Researcher: How does a nanobody grip a site where greasy side chains, which favor burial, lie among polar groups that need hydrogen-bond partners once water leaves? The target is a DUF3768 domain-containing protein from Rhodobacterales.

Target: MQNTAEVPVDFRTALVDETPESIARFKLVGEQNDRFRNTWGADFTIPGQIVQTNGVAALSFAWQAKIMTTVMQFSEFTEDNDPYLKRDFGAFALTIDGKTEHFLWKVDLYDRDYRYGTDDDANPDVTRRVLTLMLSTDY

Starting nanobody: QLQLVESGGGLVQAGGSLRLSCTASGSSYYMGWFRQGPGKEREFVAVIQVKEGSTYYVDSVKGRFTISRDNAKNTLYLQMNSLKSEDTAVYYCAAIKEELVLQMYWGKGTRVTVSS

This is the structural model for those sequences.
């Protein structure tokens, strides 16, 4: 927050999530989301769970393996689909043997008990991530 | 908690073969191999479903690499034939313990260098 003598803007009208502090927080959360997804939960400094819906689990092994590796390596973030650089959601299509299916992944941030949303999203000590793999129709 | 130990990496000439091994300290639902080449991101190579033996490969290794498993020894193998310089990488064993919980466990890797 700048000294009011140097910034004449009425910052009561600014969105809280648009301040320099909130922007820095979003970027840190995005970095943690990336580390969780790219390491597939192996970085224990970013604790969480990775799950799939019963819809994904019912697909053949070839589908499940390709979904997992596609999500691990997902990088198709744009200003339209990820405006705050949090990298917590993605959509993709896969074609295997001429059949095309549509999928989503998302990262949700919870408290330590996975009961409610986190109280401090950039603090991995009190935050638990759940990465969910799903069919687009599961959403 | 689940420990994975790779072995079998080394230096080999193009066209040659190597067999990688990975011993797991416990049971798994999936086991597989990933690799990370110089200056590249870690990429999927092959995976096997432990119970049913189903396999899946990245296109670039199909017909050249064979993933297999000795269930009695809890050991995963990657037979790599017709090696190319593009196959040079650190190879990582990976495992997932449960069907719906996709937490991945990683080995420390074994280096494969293919000289041309």
């Amino acid at each position: 927050m700048q000294n009011t003598a140097e910034v004449p803007v009425d910052f009561r009208t600014a969105l809280v999530d648009e301040t320099p502090e909130s922007i820095a927080r979003f970027k840190l959360v995005g970095e943690q989301n990336d580390r969780f997804r790219n390491t597939w939960g192996a970085d224990f400094t970013i604790p969480g769970q990775i799950v799939q819906t019963n819809g994904v689990a019912a697909l053949s092994f070839a589908w499940q393996a390709k979904i997992m590796t596609t999500v691990m390596q997902f990088s198709e973030f744009t200003e339209d689909n990820d405006p705050y650089l949090k990298r917590d959601f993605g959509a993709f299509a896969l074609t295997i043997d001429g059949k095309t299916e549509h999928f989503l992944w998302k990262v949700d941030l919870y408290d330590r008990d996975y009961r409610y949303g986190t109280d401090d999203d950039a603090n991995p000590d009190v935050t638990r991530r759940v990465l969910t793999l799903m069919l687009s129709t599961d959403y | 908690q689940l420990q994975l130990v790779e072995s079998g990496g080394g230096l080999v000439q193009a066209g040659g073969s190597l067999r990688l091994s990975c011993t797991a300290s416990g049971s798994s639902y999936y086991m597989g191999w990933f690799r990370q080449g110089p200056g590249k991101e870690r990429e999927f190579v092959a995976v096997i479903q432990v119970k049913e033996g189903s396999t899946y490969y990245v296109d670039s290794v199909k017909g050249r690499f064979t993933i297999s498993r000795d269930n009695a020894k809890n050991t995963l193998y990657l037979q790599m034939n017709s090696l190319k310089s593009e196959d040079t990488a650190v190879y990582y064993c990976a495992a997932i313990k449960e069907e719906l919980v996709l937490q991945m466990y990683w080995g420390k890797g074994t280096r494969v260098t293919v000289s041309s």

Modeller: Every structure and binding effect here is inferred by computation, not measured. Numbering runs sequentially along each chain, without an antibody scheme. Each mutant is built on and compared with the incumbent, the best design so far.

Researcher: Binder Ser54 rests against target Phe61, and binder Leu100 pairs backbones with target Gln52. What about Ser54 to Ile with Leu100 to Glu?

Modeller: Computed binding goes down. No reliable pose emerges, so contacts cannot explain it, and neither swap can be singled out.

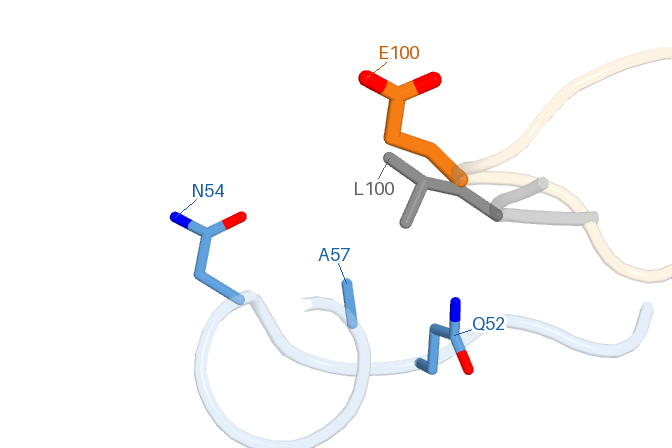
Binder Leu100 to Glu beside target Gln52, Asn54 and Ala57, with the old side chain gray, the new orange and target residues blue. Throughout, dashed lines are the polar contacts of just the one model drawn; some don't hold up in repeat predictions, and the text doesn't count them.

Researcher: And binder Met104 to Tyr? The methionine lies against target Trp40.

Modeller: That is predicted to be deleterious. The placement is uncertain, though a rigid ring may be too bulky here.

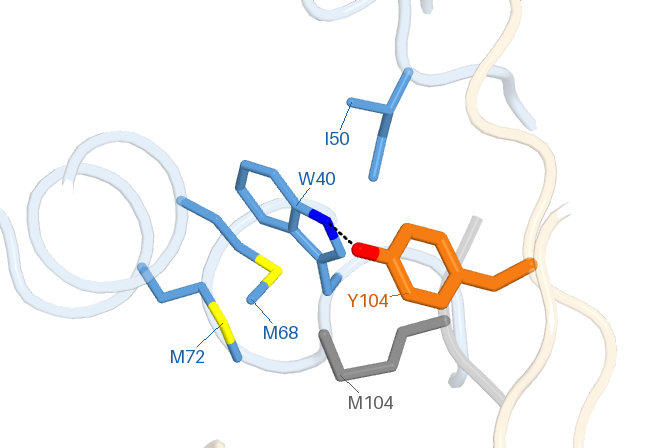
Binder Met104 to Tyr near target Trp40, Ile50, Met68 and Met72.

Researcher: Binder Leu102 pairs backbones with target Ile50 and touches target Ile50, Gln52 and Leu133. What does Leu102 to Ile do?

Modeller: Predicted affinity increases greatly, making this the incumbent. Ile102 keeps those contacts, adds target Trp40, Val51 and Met68, and hydrogen-bonds to Trp40 through its backbone. Branching near the backbone favors extended strands, which probably suits this pairing.

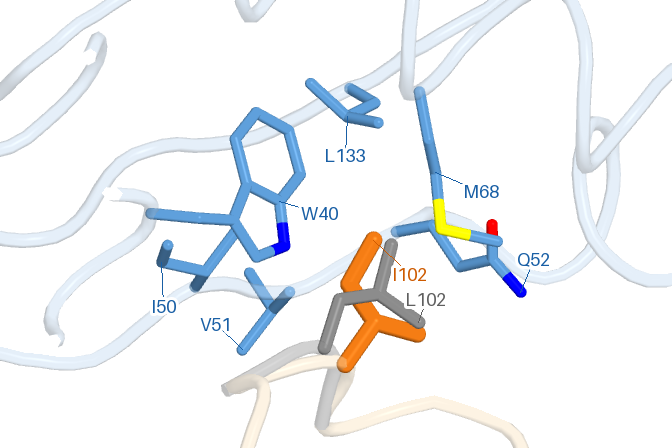
Binder Leu102 to Ile among target Trp40, Ile50, Val51, Gln52, Met68 and Leu133.

Researcher: What of binder Glu98 to Leu? The glutamate has no consistent target partner.

Modeller: A predicted loss. Leu98 reaches target Phe61 and Gln64, but binder Tyr30 loses its hydrogen bond to that glutamine, and binder Ile102 its bond to target Trp40. The packing may not repay those costs.

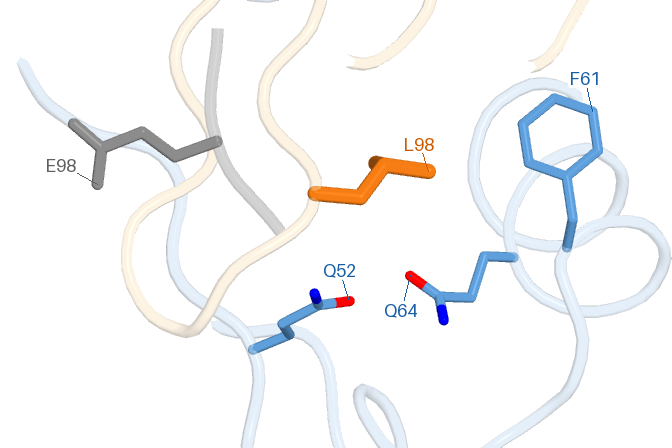
Binder Glu98 to Leu near target Gln52, Phe61 and Gln64, with the old binder overlaid on the new pose.

Researcher: Take binder Tyr29 to Asp with Gln49 to Val. Tyr29 has no stable contact, while Gln49 leans on target Phe61.

Modeller: Predicted affinity decreases. Both new residues touch Phe61, but the binder shifts, its Val47 and Tyr56 leave that ring, and its Tyr30 trades a hydrogen bond with target Gln64 for one with target Ala65. The rearranged fit seems poorer.

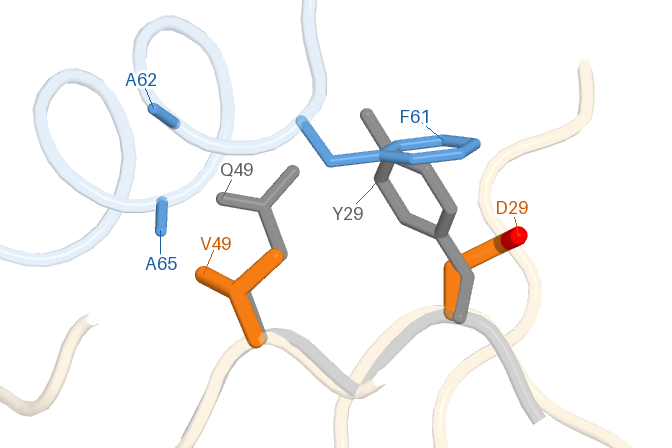
Binder Gln49 to Val and Tyr29 to Asp near target Phe61, Ala62 and Ala65, with the old binder overlaid on the new pose.

Researcher: Suppose the binder combines Gln49 to Val, Glu98 to Leu and Val101 to Ile. Gln49 meets target Phe61, Glu98 is unengaged, and Val101 grazes target Ile50 and Val51.

Modeller: Computed binding goes down sharply. Without a dependable pose, the cause stays unclear.

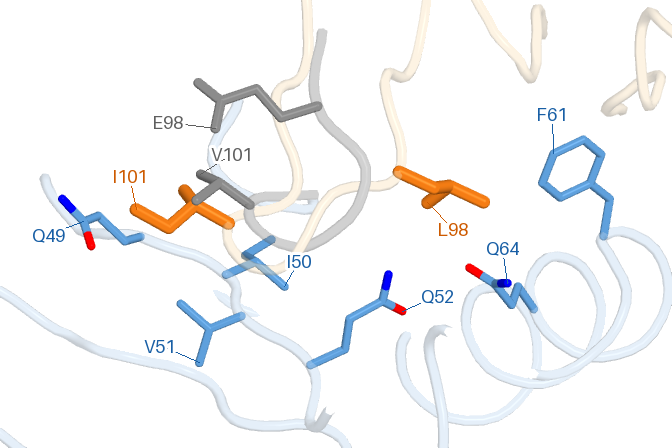
Binder Val101 to Ile and Glu98 to Leu near target Ile50, Val51, Phe61 and Gln64.

Researcher: How about binder Tyr30 to Met alongside Val101 to Ile? The tyrosine touches target Phe61 and hydrogen-bonds to target Gln64.

Modeller: A predicted gain, and both swaps enter the incumbent. Met30 contacts target Phe61 and Met68, binder Tyr29 takes over the Gln64 bond, and Ile101, like valine, only brushes target Ile50 and Val51. Flexible methionine may fit the greasy helix face better, but neither swap is isolated.

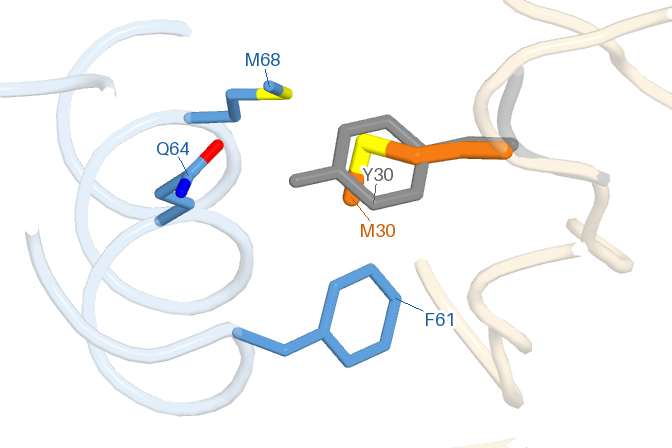
Binder Tyr30 to Met beside target Phe61, Gln64 and Met68.

Researcher: And binder Gln49 to Val alone, where the glutamine meets target Phe61?

Modeller: The predicted loss is large. Val49 makes no lasting contact, and binder Tyr29, Met30 and Phe34 lose their holds on target Gln64, Met68 and Met72, respectively. Valine may be too short in this setting.

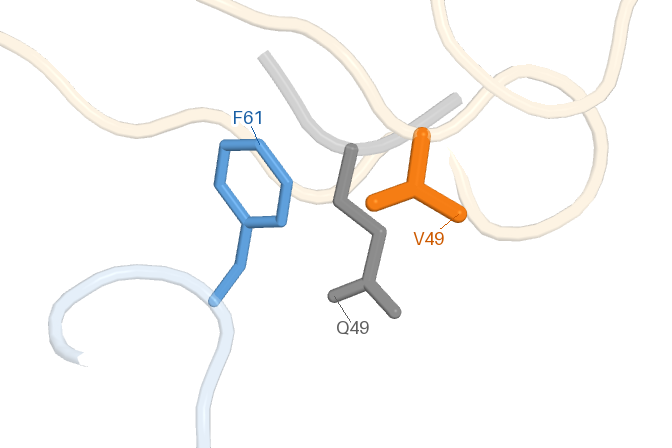
Binder Gln49 to Val with target Phe61.

Researcher: Consider binder Glu98 to Leu, Glu99 to Gly and Met104 to Thr. Glu98 lacks a partner, Glu99 touches target Ala57 and bonds through its backbone to target Gln52, and Met104 meets target Trp40.

Modeller: The trio is predicted to be beneficial and carries forward. Leu98 touches target Gln64, Gly99 keeps the backbone bond, and Thr104 hydrogen-bonds to Trp40's backbone while contacting it and target Ala42. Leucine may be tolerated because binder Tyr30 is gone, or its companions may compensate.

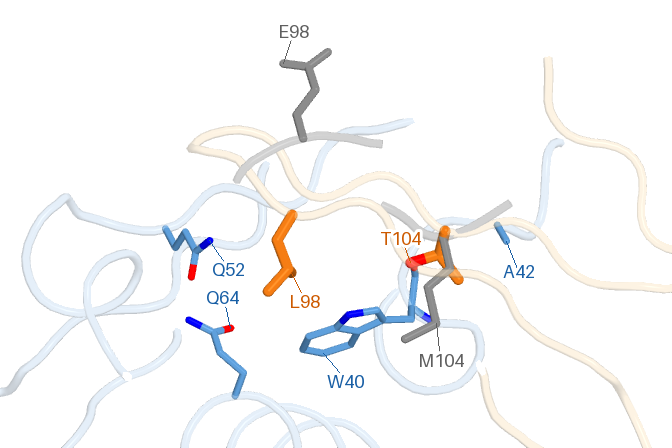
Binder Met104 to Thr and Glu98 to Leu near target Trp40, Ala42, Gln52 and Gln64.

Researcher: What about binder Thr55 to Glu, Tyr56 to Asn and Leu100 to Lys? Thr55 skims target Phe61, Tyr56 covers target Ala65 and Lys66, and Leu100 touches target Asn54 while pairing with target Gln52.

Modeller: Predicted affinity decreases steeply. Lys100 keeps only the backbone pairing, while Glu55 and Asn56 hold nothing steadily. Lost nonpolar packing is a plausible cause.

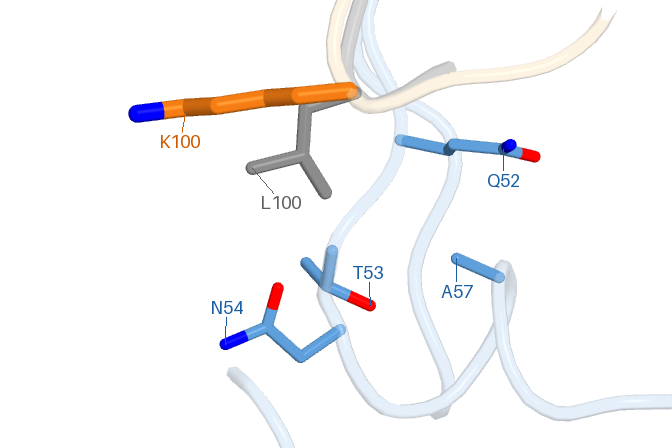
Binder Leu100 to Lys beside target Gln52, Thr53, Asn54 and Ala57.

Researcher: Binder Ser54 sits against target Phe61. How does Ser54 to Val fare?

Modeller: It is predicted to be strongly deleterious. Val54 loses the contact, and hydrogen bonds to target Phe61, Asn38 and Gln73 disappear elsewhere. A branched side chain may fit poorly here, consistent with the earlier isoleucine mutant.

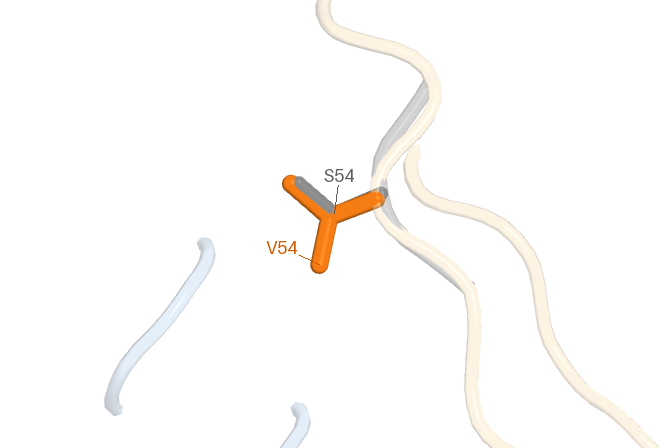
Binder Ser54 to Val, with the old binder overlaid on the new pose and no target residue near enough to draw.

Researcher: What if binder Gln49, against target Phe61, goes to Met?

Modeller: Computed binding goes far down. Met49 touches target Phe61 and Ala65, but the pose moves, costing binder Tyr29 its bond to Phe61 and binder Met30 its packing there. The displacement probably outweighs the added contact.

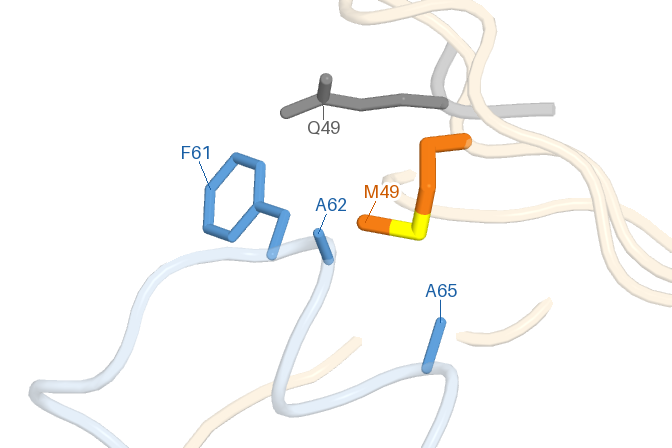
Binder Gln49 to Met near target Phe61, Ala62 and Ala65.

Researcher: And binder Leu98 to Ile with Leu100 to Arg? These leucines touch target Gln64 and Asn54, respectively.

Modeller: That is predicted to be roughly neutral, so the incumbent stays. Ile98 only grazes target Gln52 and Gln64, and Arg100 leaves Asn54 but still pairs with Gln52. At binder position 100, the backbone seems to matter most.

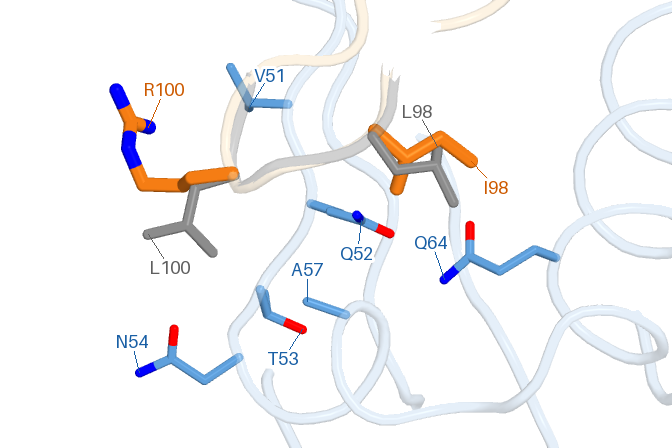
Binder Leu100 to Arg and Leu98 to Ile near target Gln52, Asn54 and Gln64.

Researcher: What does binder Tyr56 to Asn do alone? The ring covers target Ala65 and Lys66.

Modeller: It brings a large predicted loss. Asn56 merely skims target Lys66 and Thr69, and binder Met30 and Phe34 lose packing. A small amide probably cannot replace a broad ring against this helix.

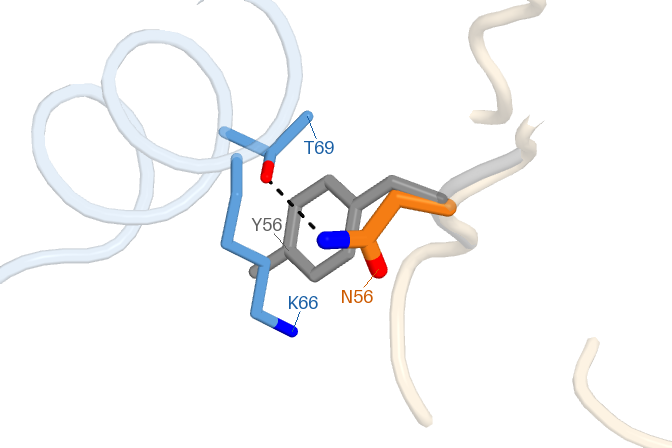
Binder Tyr56 to Asn near target Lys66 and Thr69, with the old binder overlaid on the new pose.

Researcher: How about binder Tyr29 to Asp with Gln49 to Val on this incumbent? Both old residues touch target Phe61, and Tyr29 hydrogen-bonds to its backbone.

Modeller: Computed binding goes up, and the pair is kept. Both new residues contact Phe61, although binder Met30 leaves it. Binder Phe34 gains target Trp40, and binder Glu41 forms a salt bridge with target Arg35. The same pair gives a predicted loss earlier, so the intervening swaps apparently change how it fits.

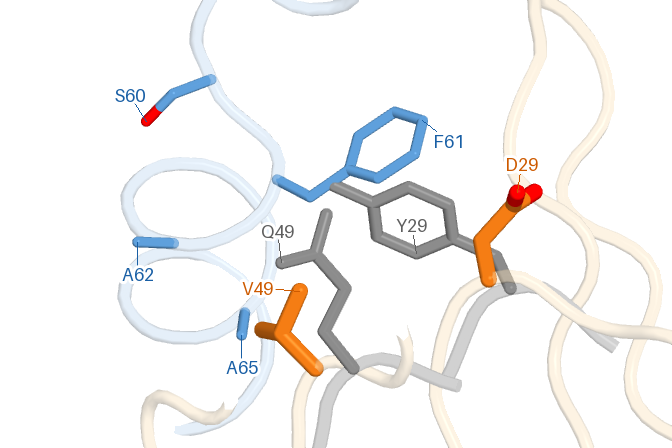
Binder Tyr29 to Asp and Gln49 to Val near target Ser60, Phe61, Ala62 and Ala65.

Researcher: Which design is best overall?

Modeller: That mutant, with predicted affinity far above the start: QLQLVESGGGLVQAGGSLRLSCTASGSSDMMGWFRQGPGKEREFVAVIVVKEGSTYYVDSVKGRFTISRDNAKNTLYLQMNSLKSEDTAVYYCAAIKLGLIIQTYWGKGTRVTVSS

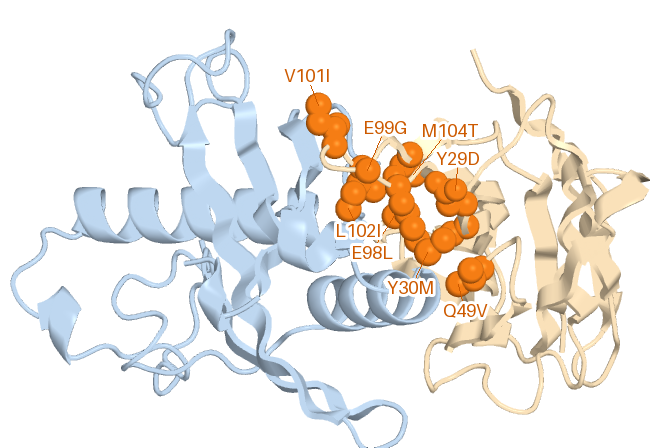
The final complex, with the target pale blue, the binder pale orange and side chains changed from the start as orange spheres.

Researcher: What does this target want from a binder?

Modeller: The predictions favor backbone pairing from binder positions 100 and 102 to target Gln52 and Ile50, with isoleucine at 102. They also favor largely nonpolar cover for the target helix from Phe61 to Met72, supplied by binder Met30, Phe34, Phe44, Tyr56 and Leu98.

On the binder, they favor keeping the ring at 56 and serine at 54, and avoiding tyrosine at 104 or methionine at 49. Val49 and Leu98 each give predicted losses alone and appear in gains only with particular companions, so judge them in context.